# Fitting a nanobody to a Sebaldella PRD domain-containing protein

A glutamate sits on a helix of the target, just where the nanobody's first and second binding loops come together. The target is a PRD domain-containing protein from Sebaldella, and the binder is a 118-residue nanobody. All structures and binding outcomes here are computed predictions, and none is an experimental measurement.

Target sequence: MEQNFLEDVRQHLGLSEADFSKYTENAAEVEKILEENNVIFTYEFKLVFYSHIVSFCQRLEAKEKLNVTNSGFEEEVSKEAYGISSKIITMLSEKYGTEADDLEIILAAIQIQLALEFQNQ

Starting binder: QVQLQESGGGLVQAGGSLRLSCAASGSLFGFFGAGWYRQAPGKEREFVAAIRRSGRTNYADSVKGRFTISRDNAKNTVYLQMNSLKPEDTAVYYCAVDLGYDGLFRYWGQGTQVTVSS

Computed backbone of the complex, before any changes:
Amino acid sequence: MEQNFLEDVRQHLGLSEADFSKYTENAAEVEKILEENNVIFTYEFKLVFYSHIVSFCQRLEAKEKLNVTNSGFEEEVSKEAYGISSKIITMLSEKYGTEADDLEIILAAIQIQLALEFQNQ
Amino acid sequence: QVQLQESGGGLVQAGGSLRLSCAASGSLFGFFGAGWYRQAPGKEREFVAAIRRSGRTNYADSVKGRFTISRDNAKNTVYLQMNSLKPEDTAVYYCAVDLGYDGLFRYWGQGTQVTVSS
């Protein structure tokens, strides 16, 4: 399951294997942070989360900001989910020579929040 | 895979009430958002109501005050309470579930018929 989800992410994003291969190391580093913080995704949420992560990396490469109006997304995340997301977004942003963007932290934290809620059931 | 099971449709007299349910199955818990859409014969599918994980709701103007969307996270189920039904509410009602904020991972149910007689 772990290895096959990256192929599903690639196909979802419509990327060639060549274009996608440059994100696999980033995905592995993100997965390490998730493991260290005991975040466990279902397969479907793993697909959603890593599709977002790869898209974020593409924005970092392009020096583009996310074009999404914040409509109260901070209501969807706890301080814990925000903190874990901040580690991930900061690590990736620094690899591309930029500062972490708060909206990006919030949006990635949504999926982490959902995972944490599932684990506490 | 995510599967959605809709129920609660049927025939009702104008002024009556129905409650639609949409149960998400499989390993899915805690989807970001869910909504109801409807499609009358010969018309485009239209938005009815949506609800987020936080409980934040949004309604089409045509149903405000009559319809209420809610969710039961323990049952992984979304509801649409429809009161004061009118013949123009007649349609196939579709449940949709969004796994993320941007709608790119949306799943649809098969639909349930609601028929409101005059």

Numbering runs sequentially along each chain, without an antibody scheme. That glutamate is the target's E76, which with E75 and E117 forms an acidic patch facing the binder's CDR2 loop. CDR1 lies against target F45, F73 and F118, while CDR3 covers a largely hydrophobic surface around V48 and L107. Every mutation is in the binder, and each mutant is compared with the working design, the best so far.

## 1. R to F at position 52

In CDR2, R52 hydrogen-bonds to target S71, rests against F73 and forms a salt bridge with E76. Computationally, the mutant binds far less well than the working design.

F52 only grazes target E75, and binder F32 and S54 lose contacts with E76. A rigid, uncharged ring probably cannot replace a flexible, positive side chain beside this acidic patch.

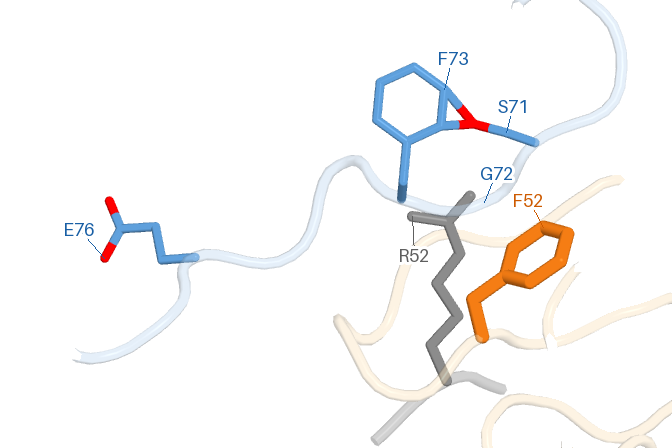
R to F at position 52, with the old side chain in gray, the new one in orange, and target S71, G72, F73 and E76 in blue. Dashes in these pictures mark polar contacts in a single prediction; the discussion ignores those that don't recur across predictions.

## 2. R to Y at position 56, L to Q at 104, F to L at 105

R56 in CDR2 pairs with target E75 and hydrogen-bonds to the S71 backbone. In CDR3, L104 brushes target H12, and F105 lies against H12, L47, V48 and S51. Predicted binding worsens sharply.

The model cannot place this mutant reliably. Losing a salt bridge and shrinking a well-packed ring are both plausible causes, but they cannot be separated.

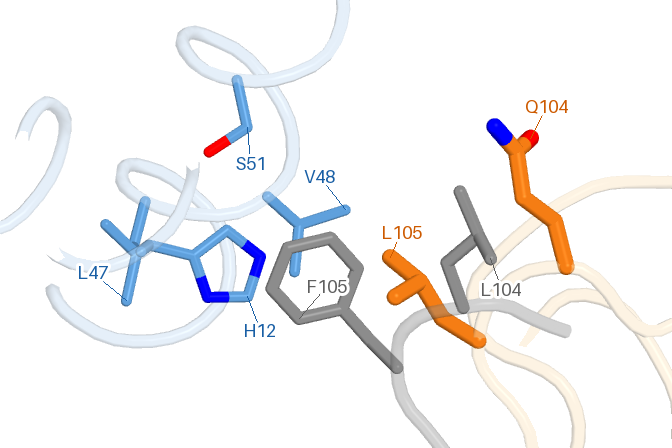
F to L at position 105 and L to Q at 104, near target H12, L47, V48 and S51.

## 3. S to A at position 54

S54 in CDR2 hydrogen-bonds to target E76 through both its backbone and its hydroxyl. Binding rises, according to the model, and this mutant becomes the working design.

A54 keeps the backbone bond, so the hydroxyl appears dispensable. Binder Q1 gains a backbone hydrogen bond to target E44, while R52 loses its salt bridge with E76. These shifts do not clearly explain the gain.

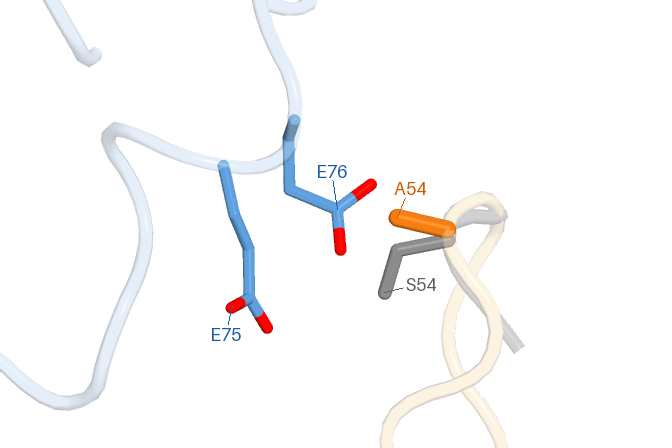
S to A at position 54, beside target E75 and E76.

## 4. S to K at position 27, F to Y at 32, R to K at 53

In CDR1, S27 grazes target E44, and F32 nestles against F73, E76 and I110. R53 in CDR2 forms salt bridges with target E76 and E117. Set against the working design, the mutant ranks lower for predicted binding.

K27 finds no lasting partner. Y32 hydrogen-bonds to target E76 but leaves F73, and K53 keeps only the E117 salt bridge. Either loss could contribute.

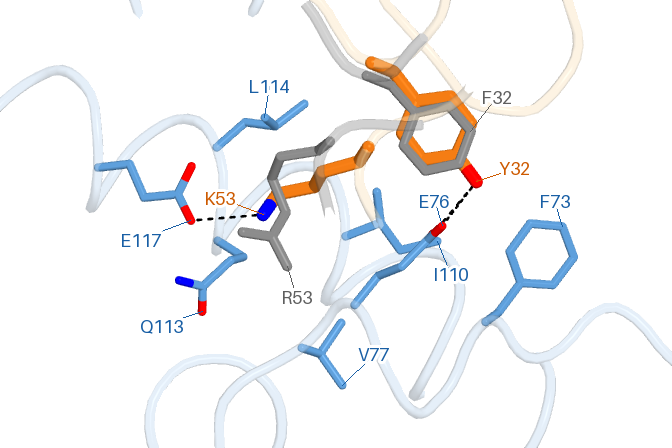
R to K at position 53 and F to Y at 32, among target F73, E76, I110, L114 and E117.

## 5. L to D at position 104

L104 makes only glancing contact with target H12. Predicted binding stays put, and the mutation is not kept.

D104 settles against H12, and binder R52 gains salt bridges with target E75 and E76. Extra contacts in a model need not mean a better design.

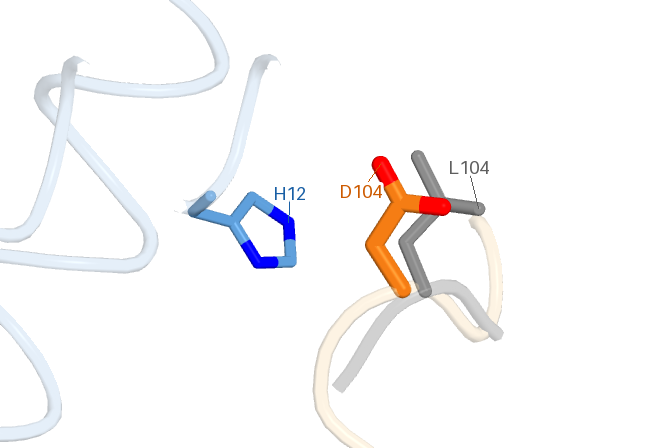
L to D at position 104, next to target H12.

## 6. L to D at position 28, F to P at 29, G to I at 30

In CDR1, L28 now has no stable contact, F29 rests on target F118, and G30 skims F45. The computed binding compares favorably with the working design, and all three mutations carry forward.

D28 hydrogen-bonds to target T42. P29 largely withdraws from F118, while I30 contacts both F45 and F118. Binder Y107 also gains a hydrogen bond to target E44. Covering two aromatic rings with isoleucine plausibly helps, though the credit belongs to the set.

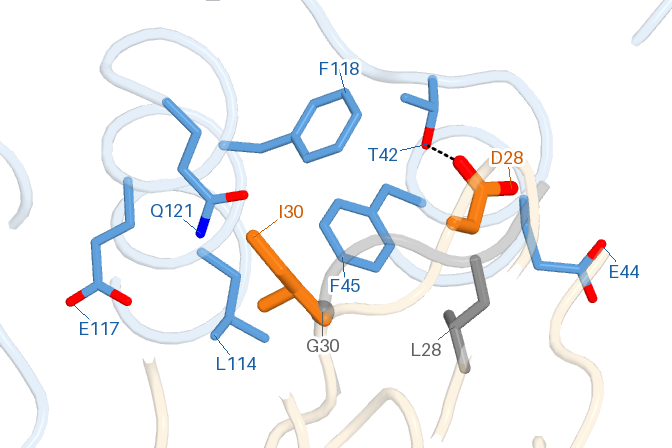
G to I at position 30 and L to D at 28, facing target T42, E44, F45 and F118.

## 7. T to A at position 57, G to D at 103, L to D at 104

Neither T57 in CDR2 nor G103 in CDR3 holds a steady contact, and L104 just brushes target H12. Predicted binding improves, and all three mutations join the working design.

D104 lies against H12 and hydrogen-bonds to it, while A57 and D103 stay off the target. Since D104 alone was neutral in mutant 5, the gain may depend on the other mutations or the altered CDR1. The contacts do not settle this.

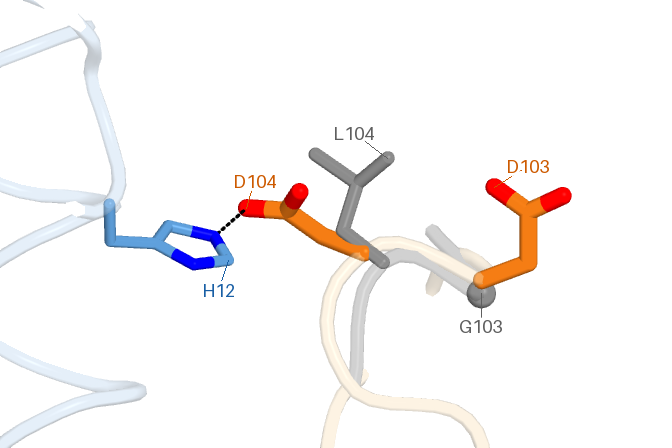
L to D at position 104 and G to D at 103, near target H12.

## 8. D to I at position 28, F to A at 32, R to K at 52

D28 hydrogen-bonds to target T42, and F32 lies against F73, E76 and I110. R52 touches target F73 and E76 and bonds to the S71 backbone. Modelled binding drops steeply.

I28 shifts to target E44, and A32 scarcely reaches its neighbors. K52 keeps the packing but not the S71 bond. The gap left by the ring at 32 is a likely cost, though it is not tested alone.

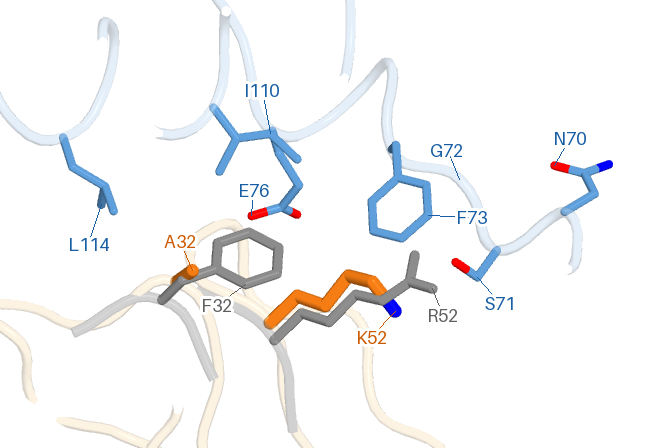
R to K at position 52 and F to A at 32, with target S71, F73, E76, I110 and L114.

## 9. R to S at position 52

R52 stretches along target F73 and E76 to the S71 backbone. The mutant ranks below the working design for predicted binding.

S52 hydrogen-bonds to target E76 but loses the other contacts, and binder R56 switches its salt bridge from E75 to E76. Serine probably lacks the length and charge this position favors.

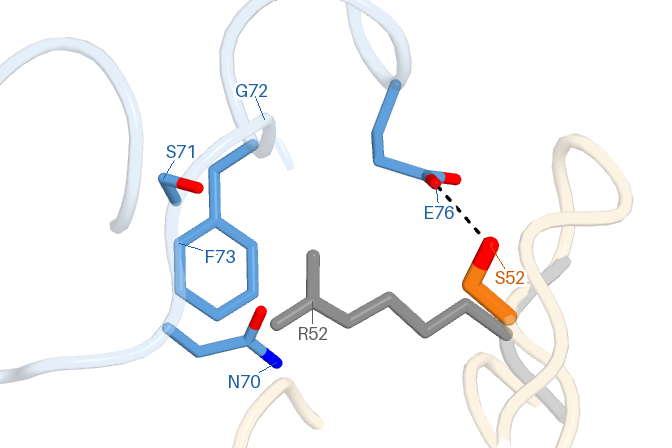
R to S at position 52, near target S71, G72, F73 and E76.

## 10. D to S at position 104

D104 touches target H12 and hydrogen-bonds to it. Predicted binding is essentially unchanged, and D104 stays.

S104 makes only faint contact with H12, which suggests that the hydrogen bond contributes little.

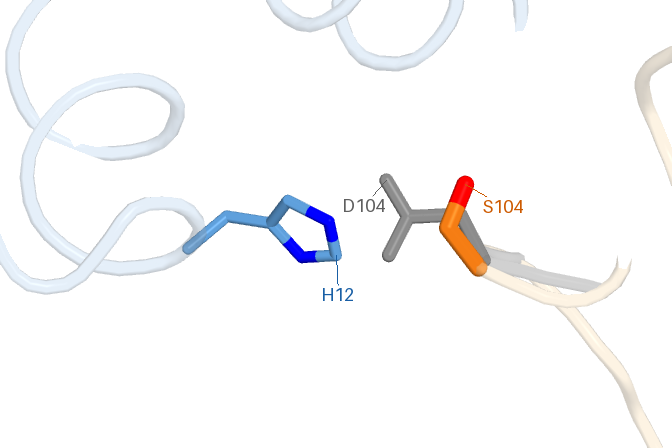
D to S at position 104, beside target H12.

## 11. Y to W at position 101

Y101 in CDR3 sits among target H52, F73 and L107. Computationally, the mutant binds comparably to the working design, which keeps Y101.

W101 adds a hydrogen bond to target H52 and reaches L66 and V68, while binder L99 loses contact with F45. The pocket seems to accept a larger ring without rewarding it.

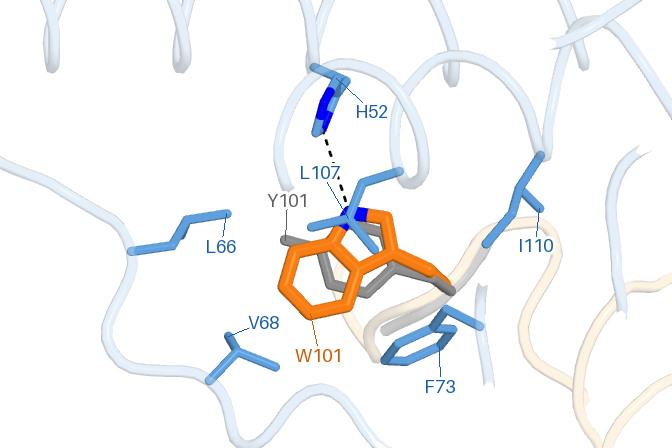
Y to W at position 101, among target H52, L66, V68, F73 and L107.

## 12. F to Y at position 32, D to T at 104, F to Y at 105

F32 contacts target F73, E76 and I110, D104 bonds to H12, and F105 covers H12, L47, V48 and S51. Predicted binding worsens.

Y32 again bonds to target E76 and leaves F73. T104 touches H12 without a hydrogen bond, and Y105 adds one to S51. Binder D28 also comes close to the like-charged target E44. That repulsion or the cost of burying hydroxyls could be responsible.

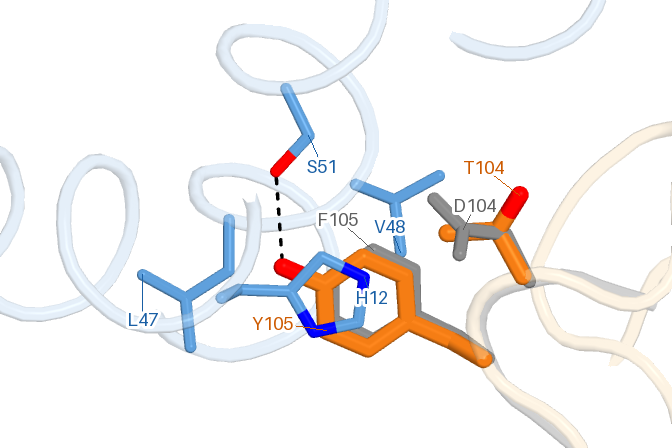
F to Y at position 105 and D to T at 104, against target H12, L47, V48 and S51.

## 13. R to Y at position 52, A to I at 54, R to I at 56

In CDR2, R52 contacts target S71, F73 and E76, the A54 backbone bonds to E76, and R56 pairs with E75. Binding falls heavily in the model.

No dependable binding arrangement emerges. Removing two positive charges opposite the acidic patch is a likely cause, although bulk at 54 may also interfere.

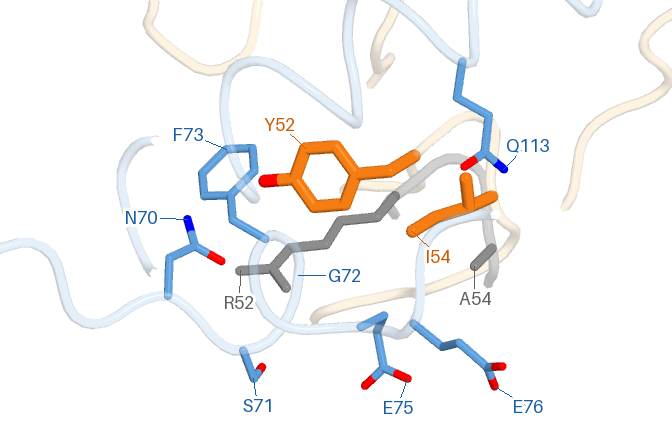
A to I at position 54 and R to Y at 52, near target S71, F73, E75 and E76.

## 14. D to N at position 102

D102 in CDR3 has no persistent contact with the target. The mutant ranks level with the working design for predicted binding and is not adopted.

N102 also stays clear. Binder D104 loses its contacts with target H12 at no evident cost, in line with mutant 10.

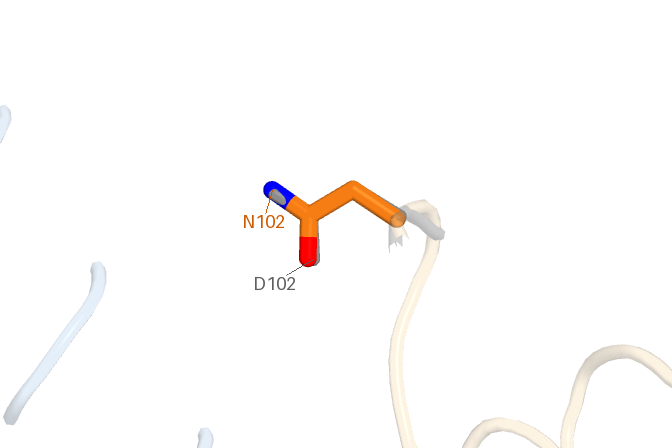
D to N at position 102, with no target residue close enough to draw.

## 15. R to N at position 52, L to F at 99, D to N at 104

R52 contacts target S71, F73 and E76, and D104 bonds to H12. L99 in CDR3 fits against target E44, F45 and V48, with its backbone bonded to Q111. Predicted binding goes down by a wide margin.

The modelled complex is too uncertain to read. Position 104 has tolerated change, so suspicion falls on the shorter, neutral N52 or on crowding by F99.

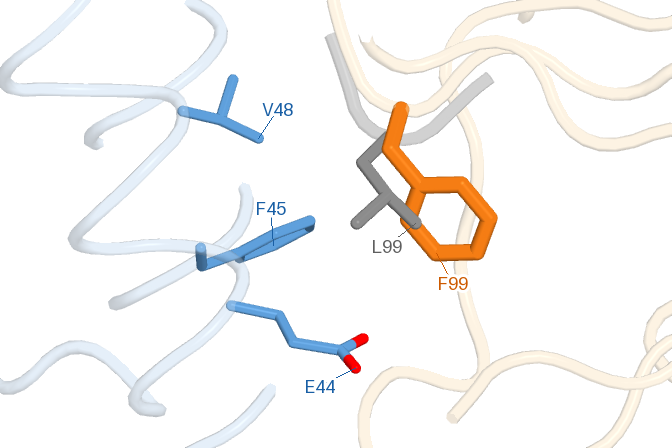
L to F at position 99, facing target E44, F45 and V48.

## 16. R to K at position 52

R52 rests on target F73 and E76 and bonds to the S71 backbone. The computed binding matches that of the working design, which keeps R52.

K52 preserves the packing without the S71 bond. Given the results for phenylalanine and serine, length and positive charge seem to be what counts. The loss in mutant 8 therefore probably involves position 28 or 32.

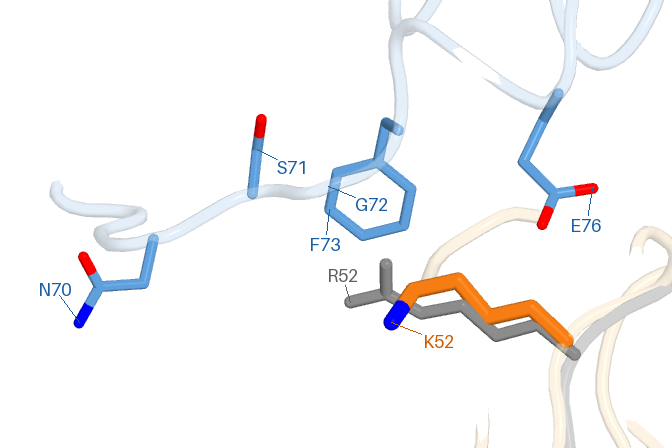
R to K at position 52, alongside target S71, G72, F73 and E76.

## 17. F to W at position 32

F32 lies against target F73, E76 and I110. Predicted binding holds, and F32 stays.

W32 retains those contacts, reaches target L114 and hydrogen-bonds to E76. Unlike tyrosine, it stays on F73, which may be why it is tolerated.

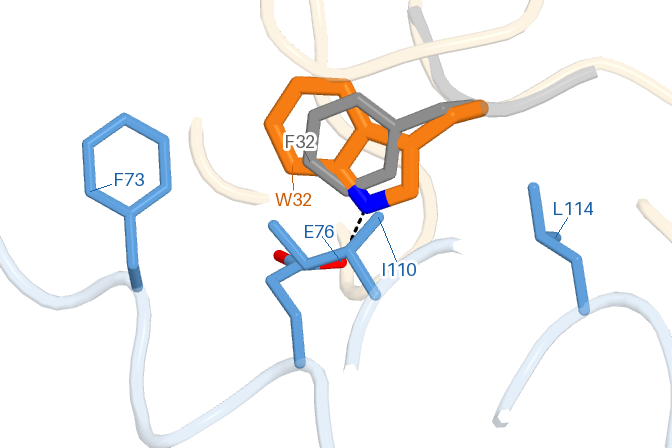
F to W at position 32, among target F73, E76, I110 and L114.

## 18. F to I at position 32, R to N at 52, F to H at 105

F32 and R52 both contact target F73 and E76, while F105 covers H12, L47, V48 and S51. Modelled binding drops a long way.

The model finds no convincing placement. The mutant gives up a ring at 32, a charge at 52 and hydrophobic character at 105, and their shares of the loss are unknown.

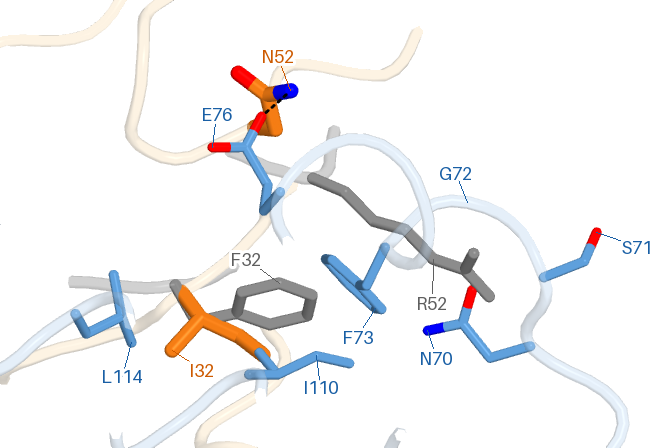
F to I at position 32 and R to N at 52, near target S71, F73, E76 and I110.

## What this target wants from a binder

The best design is mutant 7, which carries D28, P29, I30, A54, A57, D103 and D104. It is predicted to bind far better than the starting nanobody, with a confidently modelled interface.

Final binder: QVQLQESGGGLVQAGGSLRLSCAASGSDPIFFGAGWYRQAPGKEREFVAAIRRAGRANYADSVKGRFTISRDNAKNTVYLQMNSLKPEDTAVYYCAVDLGYDDDFRYWGQGTQVTVSS

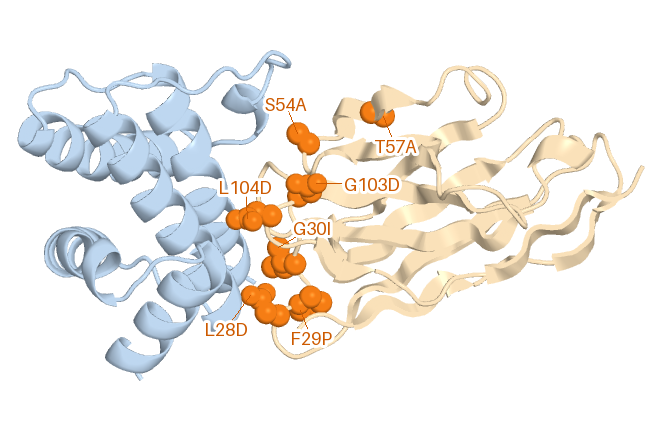
The final complex, with the target in pale blue, the binder in pale orange, and side chains that differ from the start as orange spheres.

The predictions favor a positive CDR2 facing the target's acidic patch. The clearest evidence is at binder position 52, where arginine or lysine serves and phenylalanine or serine does not. R53 and R56 pair with target E117 and E75, though neither is mutated alone. At 54, alanine is preferred to serine, and its backbone still bonds to E76.

The hydrophobic surface appears to want phenylalanine or tryptophan at binder position 32 and tyrosine or tryptophan at 101, both against target F73. Binder L99 and F105 flank target V48, and every mutant that changes either fares worse, always alongside other mutations. In CDR1, the favored set places D28 at target T42 and I30 across F45 and F118, with P29 between them. Binder positions 102 and 104 look permissive.

The predictions argue against stripping positive charge from CDR2, shrinking the rings at 32 and 105, or counting on an extra hydrogen bond to improve a side chain that already packs well.